# Reading a nanobody interface on a MAD2B-like protein, one replacement at a time

The surface covered here is a mixed one: greasy side chains on neighboring strands and loops, with a positively charged arginine among them and a helix at one edge. It belongs to the mitotic spindle assembly checkpoint protein MAD2B-like isoform X1 from the horseshoe crab Limulus polyphemus. The binder is a nanobody, a single antibody domain that reaches its target mainly through three loops, CDR1, CDR2 and CDR3.

Every structure and every outcome below is computed; nothing has been measured at the bench.

Target sequence: MEVCKVAADIYSEFMEVAINIILYWRNVYPAGAFEKGKIYNIPVHIAVHPEVQSYIENCIKIIHKLIENNEVEQVVICIFDRTLKPIEQFIFDIKIPTIHTLDENNCFLDVELALRSFCLKIATFSGIIEPDPLAFCFAVQLHTKESTGAALAFNEDVADEKSPWIEADSEHVTVKGGVIVPLRAATTCLGKMQLYIIRTKKEG

Starting nanobody: QVQLQESGGGLVQAGGSLRLSCAVSGITFSGLLLYWYRQAPGKQRELVAIIDPVGVARYADSAKGRFTISRDNTKNTVYLQMDNLKPEDTAVYYCNAAGSGADYWGQGTQVTVSS

Here is the predicted structure of the unmutated complex.
Amino acid sequence: MEVCKVAADIYSEFMEVAINIILYWRNVYPAGAFEKGKIYNIPVHIAVHPEVQSYIENCIKIIHKLIENNEVEQVVICIFDRTLKPIEQFIFDIKIPTIHTLDENNCFLDVELALRSFCLKIATFSGIIEPDPLAFCFAVQLHTKESTGAALAFNEDVADEKSPWIEADSEHVTVKGGVIVPLRAATTCLGKMQLYIIRTKKEG
Amino acid sequence: QVQLQESGGGLVQAGGSLRLSCAVSGITFSGLLLYWYRQAPGKQRELVAIIDPVGVARYADSAKGRFTISRDNTKNTVYLQMDNLKPEDTAVYYCNAAGSGADYWGQGTQVTVSS
């Protein structure tokens, strides 16, 4: 509906930025693989590698459609080591209100401030808990409300566009025995977003 | 059962090209971390190239500029395009896949480069 359509535009744009800054601050790729930009009136880092850009663009198309249809529960950025073992997951819980009307004038400043705060929290978190030196690659994983089949269908639809989607409700993609670190939660007219991290325990 | 099957090896003259393929079955291909290794007689197995699930390629110094790793998720296949081949590239080439802490290997395909 109208809230979901506005949320799809705004949250998908945010998720593109969030993925890029996570890749930067968690050292998934070297710092030289990013260029500086400015979003939400803060400096951000955007990956320049064409394959990463293409993958993120494909993920964002799917995320946009899922939010528009109010089917998304979580967007997860999973960081893996060289053996493809998950070592850290950034989890965005998204809940969109069922309200059919949206008061746009009261909404947008609060939404921008909330989205900016998520970006800043990712950066400040990296100053408290350093990136895992084993970080090697990443994938975006989606959890949907009722449609595991919908997530699989989207993954099949984008297979030719490289960087297909891994369904995340399998235990094989979970950071096993991980520590949960809450980062930020915000409620706006576009709904509730919560960001937390699950990461590998230090001992091994 | 996870299976990796290499093909495309053979005899080629120096300066020539070969394209190796590795077909993967029994596991979801799109999420795999994929490798090419090679082993010359009497030498240790060495890394040649890596391609991650996103499609970002990384190369050993000996392969940079001459070899290209790629993946086709619709065919469940990873490729190694080898150009400007040299006699020192003679080796058995192995496909390797990593997923969920597991490690899978193909049987290898022989590449022989003659002067």
């Amino acid at each position: 509906m109208e809230v979901c359509k506005v949320a799809a535009d705004i949250y998908s744009e945010f998720m593109e930025v969030a993925i890029n800054i996570i890749l930067y601050w968690r050292n998934v790729y070297p710092a030289g693989a990013f260029e500086k930009g400015k979003i939400y009136n803060i400096p951000v880092h955007i990956a320049v590698h064409p394959e990463v850009q293409s993958y993120i663009e494909n993920c964002i198309k799917i995320i946009h459609k899922l939010i528009e249809n109010n089917e998304v529960e979580q967007v997860v950025i999973c960081i893996f080591d060289r053996t493809l073992k998950p070592i850290e997951q950034f989890i965005f819980d998204i809940k969109i209100p069922t309200i059919h009307t949206l008061d746009e004038n009261n909404c947008f400043l609060d939404v921008e401030l909330a989205l900016r705060s998520f970006c800043l929290k990712i950066a400040t978190f990296s100053g408290i808990i350093e990136p895992d030196p084993l970080a090697f690659c990443f994938a975006v994983q989606l959890h949907t409300k009722e449609s595991t089949g919908a997530a699989l269908a989207f993954n099949e639809d984008v297979a030719d566009e490289k960087s297909p989607w891994i369904e995340a409700d399998s235990e094989h993609v979970t950071v096993k025995g991980g520590v949960i670190v809450p980062l930020r939660a915000a409620t706006t007219c576009l709904g509730k977003m919560q960001l937390y991290i699950i990461r590998t325990k230090k001992e091994g | 059962q996870v299976q990796l099957q290499e093909s495309g090896g053979g005899l080629v003259q120096a300066g020539g090209s070969l394209r190796l393929s590795c077909a993967v079955s029994g596991i979801t291909f799109s999420g795999l971390l994929l490798y090419w290794y090679r082993q010359a007689p009497g030498k240790q197995r060495e890394l040649v190239a890596i391609i991650d699930p996103v499609g970002v390629a990384r190369y050993a110094d000996s392969a940079k500029g001459r070899f290209t790793i790629s993946r086709d998720n619709t065919k469940n296949t990873v490729y190694l395009q080898m150009d400007n081949l040299k006699p020192e590239d003679t080796a058995v080439y192995y496909c390797n896949a990593a997923g969920s802490g597991a490690d899978y290997w193909g049987q290898g395909t022989q590449v022989t480069v003659s002067s």

Residues are numbered sequentially along each chain, not by an antibody scheme.

In the starting model, the binder's Leu33 and Ile50 rest against the target's Phe136, Pro53 covers Leu84, and Val54 sits among Val52, Tyr55 and Phe138. The binder's Tyr35 and Arg58 use their side chains to hydrogen-bond to the target's backbone, at Arg82 and Phe136. Ala98, in CDR3, meets Thr83. Each variant below is compared with the incumbent, the best design so far.

## D52E + A98L

What happens if Asp52 in CDR2 gains one carbon of length while Ala98 in CDR3 becomes a larger leucine?

Prediction: the pair is expected to hurt binding, so the incumbent stays. Before the change, Asp52 lies against the target's Cys137 and Ala98 against Thr83. The variant has no reliably modelled placement, so its new contacts cannot be read. Both replacements add bulk, which may be hard to fit, but the pair doesn't show which one matters.

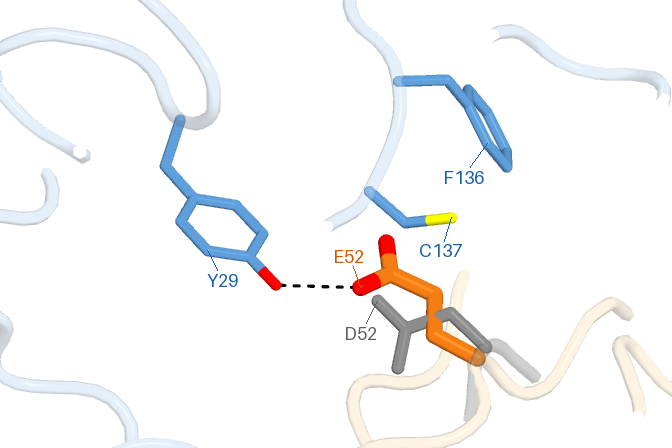
Close-up of D52E, with the old side chain gray, the new one orange, and the target's Tyr29, Phe136 and Cys137 blue. Dashes in these pictures mark polar contacts in a single prediction; the text counts only contacts that most of the models share.

## G31N

Gly31 in CDR1 has no side chain. Would an asparagine there find something to do?

Prediction: yes, this is expected to help, and Asn31 is carried forward. Glycine makes only marginal contact with the target's Leu84. Asparagine lies against Trp165 and hydrogen-bonds to it. The likely reason is simple: a polar side chain now occupies a spot where there was none.

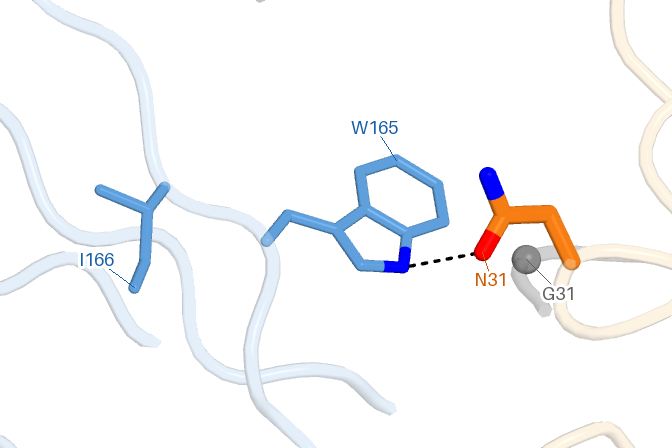
Close-up of G31N beside the target's Trp165 and Ile166.

## Y35E + P53L

Can a negative charge replace the aromatic Tyr35 in CDR1 while a flexible leucine replaces the rigid Pro53 in CDR2?

Prediction: together they are expected to help, and both are carried forward. Tyr35 had hydrogen-bonded to the backbone of the target's Arg82; Glu35 forms a salt bridge with that arginine instead. The binder's Tyr37, itself unchanged, gains a hydrogen bond to Arg82. Leu53 still covers Leu84, as the proline did. Two contacts disappear, Leu33 with Arg82 and Val54 with Val52. Pairing opposite charges plausibly contributes, but the two replacements were not separated.

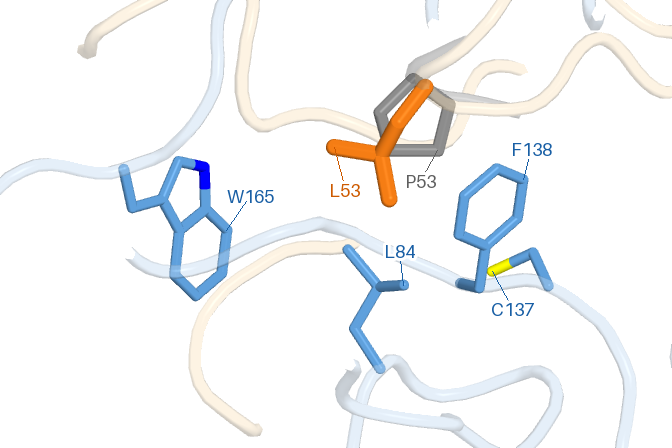
Close-up of P53L with the target's Leu84, Cys137, Phe138 and Trp165.

## L32F

Does Leu32 in CDR1 do better as a larger, aromatic phenylalanine?

Prediction: it is expected neither to help nor to hurt noticeably, and the incumbent keeps Leu32. Either side chain only grazes the target's Leu84. A position with so little contact probably has little influence, whichever greasy residue fills it.

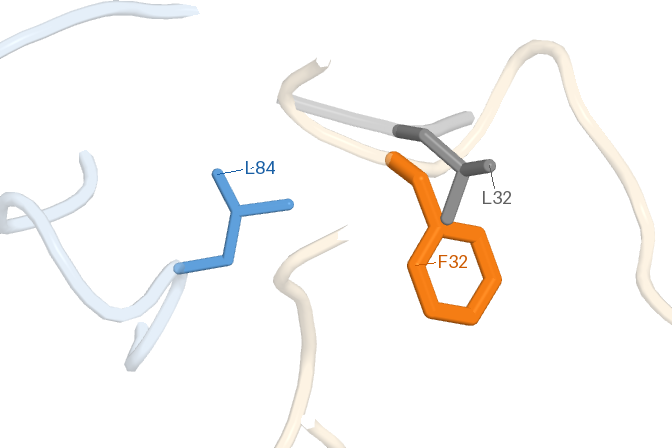
Close-up of L32F near the target's Leu84.

## D52Y

Tyrosine is common in antibody loops. Could it take the place of the small, acidic Asp52 in CDR2?

Prediction: this is expected to hurt badly, and Asp52 stays. In the incumbent, Asp52 hydrogen-bonds to the target's Tyr29 and lies against Cys137. With tyrosine, the model offers no dependable placement to inspect. A plausible reading is that this spot suits a small acid, and that a bulky, uncharged ring is a poor substitute.

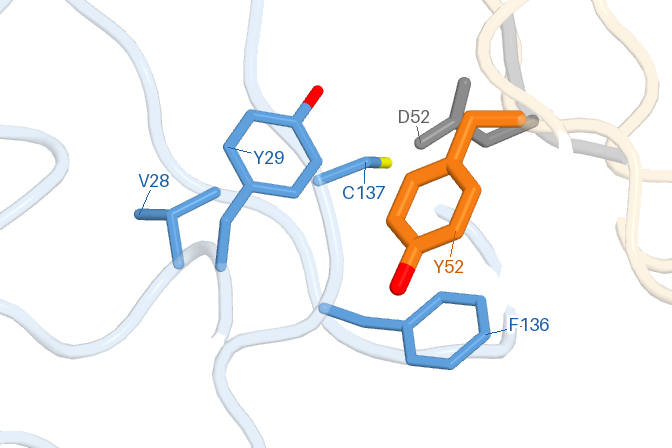
Close-up of D52Y with the target's Val28, Tyr29, Phe136 and Cys137.

## L53T

Leu53 in CDR2 is now part of the incumbent. Would a shorter, more polar threonine serve as well?

Prediction: no, the variant is expected to hurt, and Leu53 remains. Threonine still touches the target's Leu84, so the contact survives in name. It offers less greasy surface than leucine, however, which probably makes it a weaker partner for another leucine.

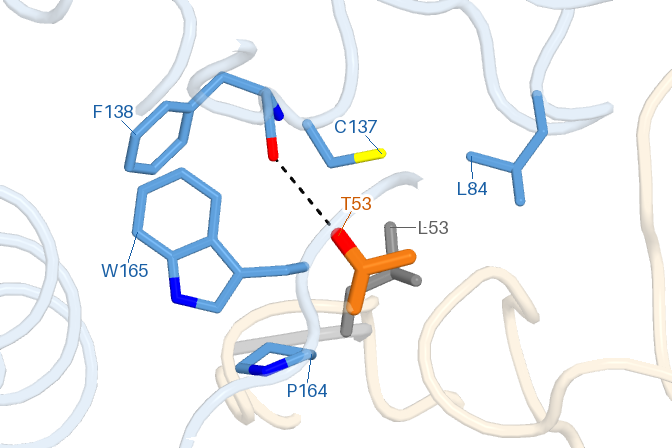
Close-up of L53T with the target's Leu84, Cys137, Phe138, Pro164 and Trp165.

## N31Q

Asn31 in CDR1 can be lengthened by one carbon without changing its chemical group. Is glutamine better or worse?

Prediction: glutamine is expected to help, and it is carried forward. This comes despite a loss: the hydrogen bond between Asn31 and the target's Trp165 is gone, though Gln31 still lies against that ring. The binder's Leu53 now reaches Trp165 as well. The longer side chain may simply cover the large aromatic surface better.

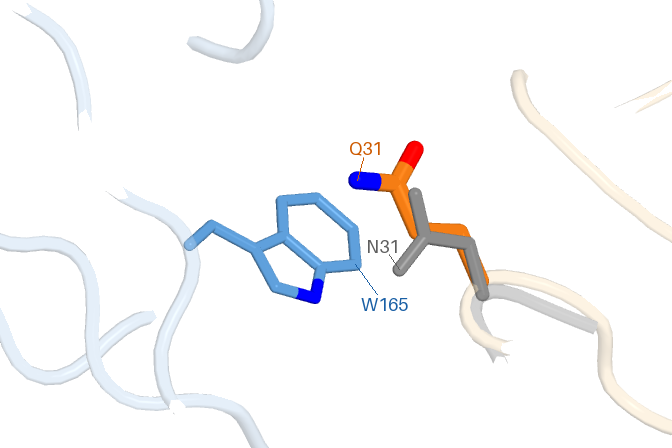
Close-up of N31Q beside the target's Trp165.

## V54P

What does a stiff proline do in place of Val54, in the middle of CDR2?

Prediction: very little; it is expected to leave binding about where it was, and the incumbent keeps Val54. Both residues rest against the target's Tyr55 and Phe138. Valine's backbone also hydrogen-bonds to Lys162, a bond that is absent with proline. The contacts don't explain why losing it costs so little, though the greasy contact that remains may be the larger part.

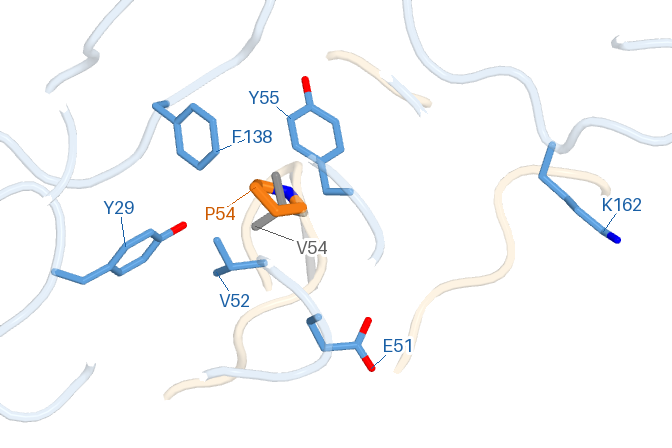
Close-up of V54P with the target's Tyr29, Glu51, Val52, Tyr55, Phe138 and Lys162.

## L33F + A102P

Suppose Leu33 in CDR1 grows into phenylalanine while Ala102 in CDR3 becomes proline. Does the extra bulk pay?

Prediction: the pair is expected to hurt badly, and neither replacement is kept. Yet Phe33 touches more of the target than Leu33 did, adding Arg82 and Cys137 to Leu84 and Phe136. Pro102 loses alanine's marginal contact with Thr83, and the binder's Leu53 lets go of Trp165. Perhaps the larger ring crowds its neighbors, but the blame can't be divided between the two.

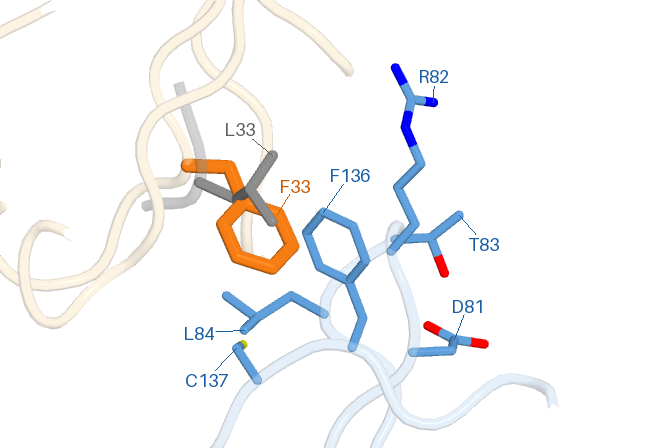
Close-up of L33F with the target's Asp81, Arg82, Thr83, Leu84, Phe136 and Cys137.

## G55D + G101V

Two glycines, Gly55 in CDR2 and Gly101 in CDR3, gain side chains, one acidic and one greasy. Is either loop ready for that?

Prediction: this pair is expected to hurt badly, and both glycines stay. Asp55 ends up against the target's Glu51, another acid, and like charges repel. Gly101 had shared a backbone-to-backbone hydrogen bond with Thr83, which Val101 lacks. Leu53 also loses Trp165. Either change could be responsible.

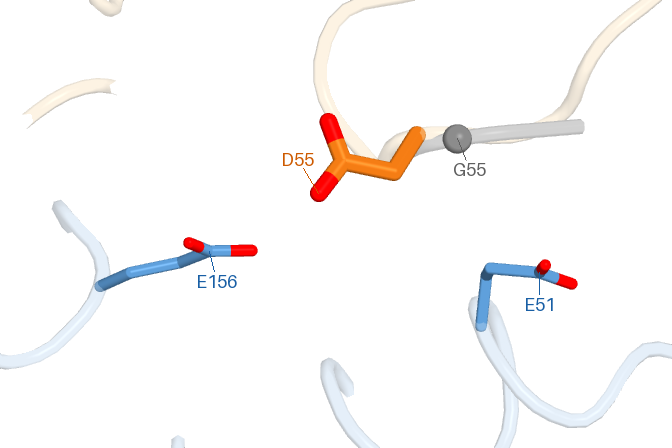
Close-up of G55D with the target's Glu51 and Glu156.

## L53A + V54G

How much do the side chains of Leu53 and Val54, neighbors in CDR2, matter? Alanine and glycine trim both.

Prediction: trimming them is expected to hurt badly, so the incumbent holds. Leu53 covers the target's Leu84 and Trp165, while Val54 rests against Tyr55 and Phe138 and hydrogen-bonds through its backbone to Lys162. The variant gives no trustworthy placement. Losing greasy surface at two adjacent positions is a likely cause, though their shares are unknown.

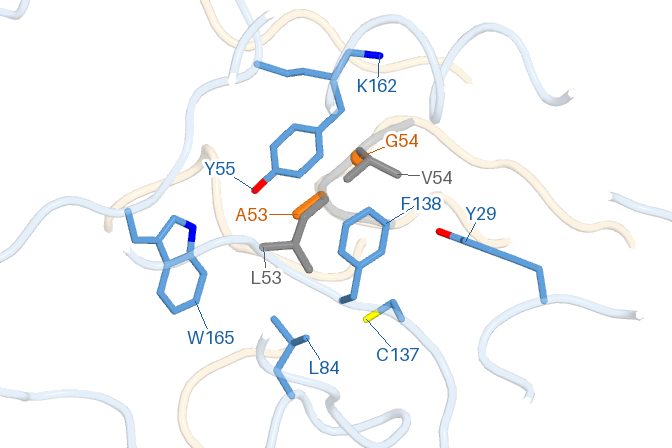
The V54G + L53A variant laid onto the earlier design's pose, with the target's Tyr29, Tyr55, Leu84, Cys137, Phe138, Lys162 and Trp165.

## A102V

Here Ala102 in CDR3 changes alone, to a slightly larger valine. Does it matter?

Prediction: hardly; the variant is expected to perform about the same, and Ala102 is retained. Both side chains make only passing contact with the target's Thr83, so a small gain in bulk probably has little to act on.

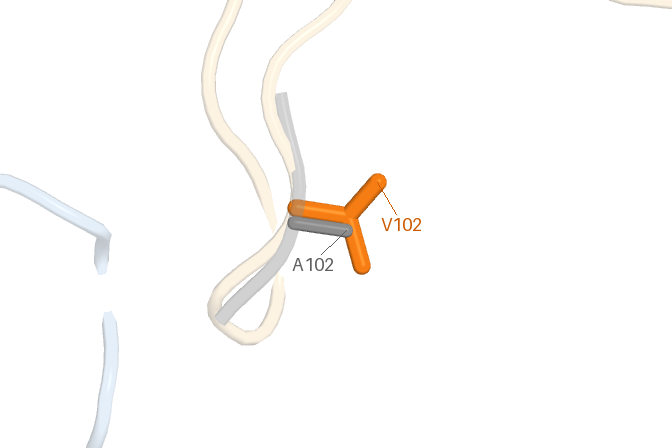
Close-up of A102V, where no target residue is near enough to be drawn.

## D52L + R58Y

Can CDR2 give up two charges at once, with Asp52 becoming leucine and Arg58 tyrosine?

Prediction: no, the pair is expected to hurt badly, and both charged residues stay. Asp52 hydrogen-bonds to the target's Tyr29 and touches Cys137. Arg58 lies against Phe136, and its side chain hydrogen-bonds to that residue's backbone. No confident arrangement emerges for the variant. Losing polar partners at both positions may be the reason, but the pair cannot say which counts more.

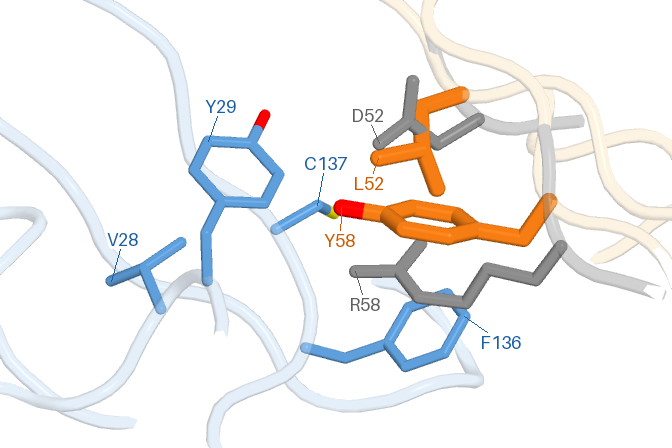
Close-up of D52L + R58Y with the target's Val28, Tyr29, Phe136 and Cys137.

## L53E

Leu53 in CDR2 is tested once more, this time with a negatively charged glutamate. Can the site accept it?

Prediction: it is expected to hurt badly, and Leu53 stays. Leucine rests against the target's Leu84 and Trp165; the glutamate variant has no placement firm enough to interpret. A charge is probably a poor match for such greasy surroundings, and here no second replacement clouds the result.

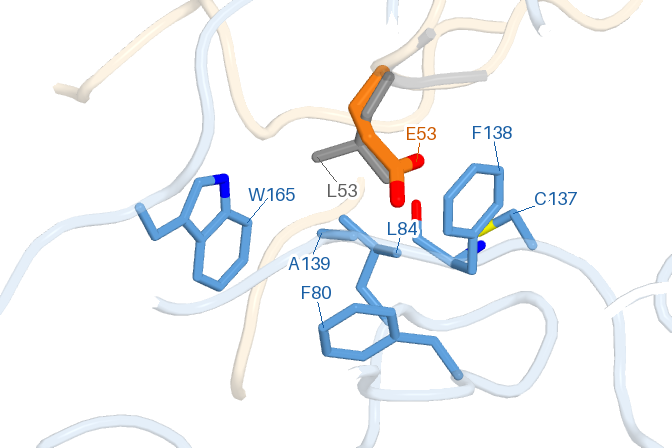
The L53E variant laid onto the earlier design's pose, with the target's Phe80, Leu84, Cys137, Phe138, Ala139 and Trp165.

## A98V

Ala98 in CDR3 appeared earlier as half of a pair. What does a modest step up to valine do by itself?

Prediction: it is expected to help, and Val98 is carried forward. Both side chains lie against the target's Thr83, so the list of contacts is unchanged. Valine's slightly larger greasy surface may fill the space better.

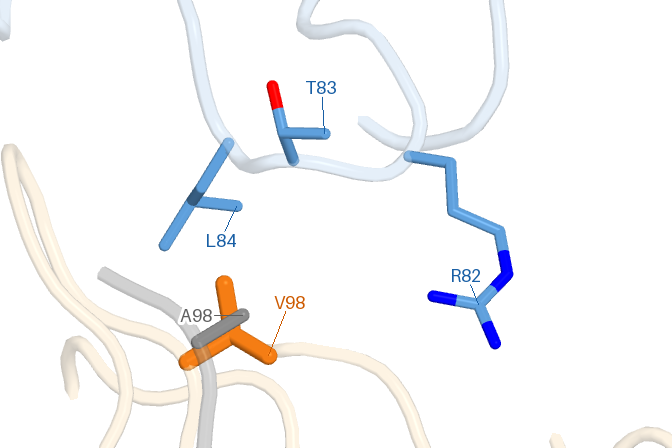
Close-up of A98V with the target's Arg82, Thr83 and Leu84.

## I50H

Could histidine, a polar ring, replace the greasy Ile50 in CDR2?

Prediction: it is expected to hurt, and Ile50 stays. Both residues rest against the target's Phe136, but histidine is more polar and probably suits that greasy contact less well. The backbone hydrogen bond from Val54 to Lys162 also disappears. That loss came at no clear cost in V54P, so it is unlikely to be the whole story.

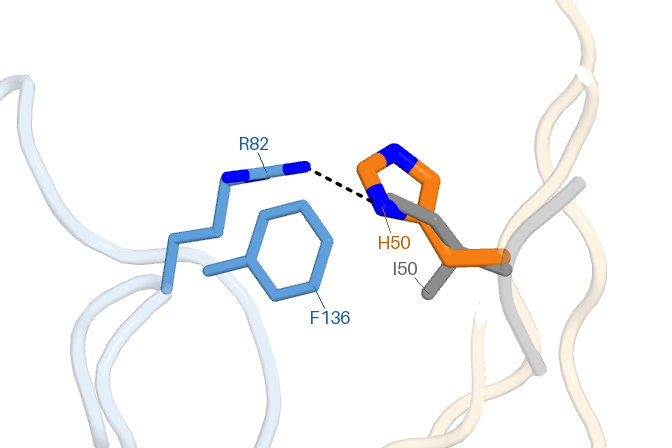
Close-up of I50H with the target's Arg82 and Phe136.

## The design that comes out on top

The overall best is the incumbent after A98V. It differs from the start by G31Q, Y35E, P53L and A98V, and its predicted binding is far better.

Final nanobody: QVQLQESGGGLVQAGGSLRLSCAVSGITFSQLLLEWYRQAPGKQRELVAIIDLVGVARYADSAKGRFTISRDNTKNTVYLQMDNLKPEDTAVYYCNAVGSGADYWGQGTQVTVSS

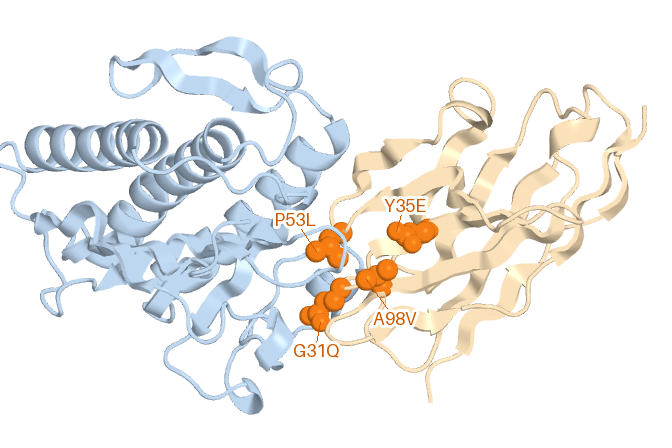
The whole final complex, target pale blue and binder pale orange, with the side chains that differ from the start shown as orange spheres.

## What this target wants from a binder

The predictions favor a greasy center in CDR2. Position 53 wants leucine, which covers the target's Leu84 and Trp165; threonine and glutamate each fare worse alone. Ile50 belongs against Phe136, with histidine a poorer choice. Val54 tolerates proline, while trimming it to glycine was tested only alongside the loss of Leu53.

Polar groups pay where they have a partner. Asp52 should stay: tyrosine alone is strongly disfavored, and glutamate and leucine failed in pairs. Arg58 is best kept too, though it was tested only in a pair. Glu35 suits the target's Arg82, with the caution that it arrived together with Leu53.

At position 31, a long polar side chain against Trp165 is favored: asparagine over glycine, then glutamine over asparagine. At 98, valine beats alanine, while leucine was tried only beside D52E.

Positions 32 and 102 offer little to gain from a slightly larger greasy residue. Avoid charge at position 53, and be wary of bulk at Leu33 and of side chains at Gly55 and Gly101, remembering that those warnings come from paired replacements.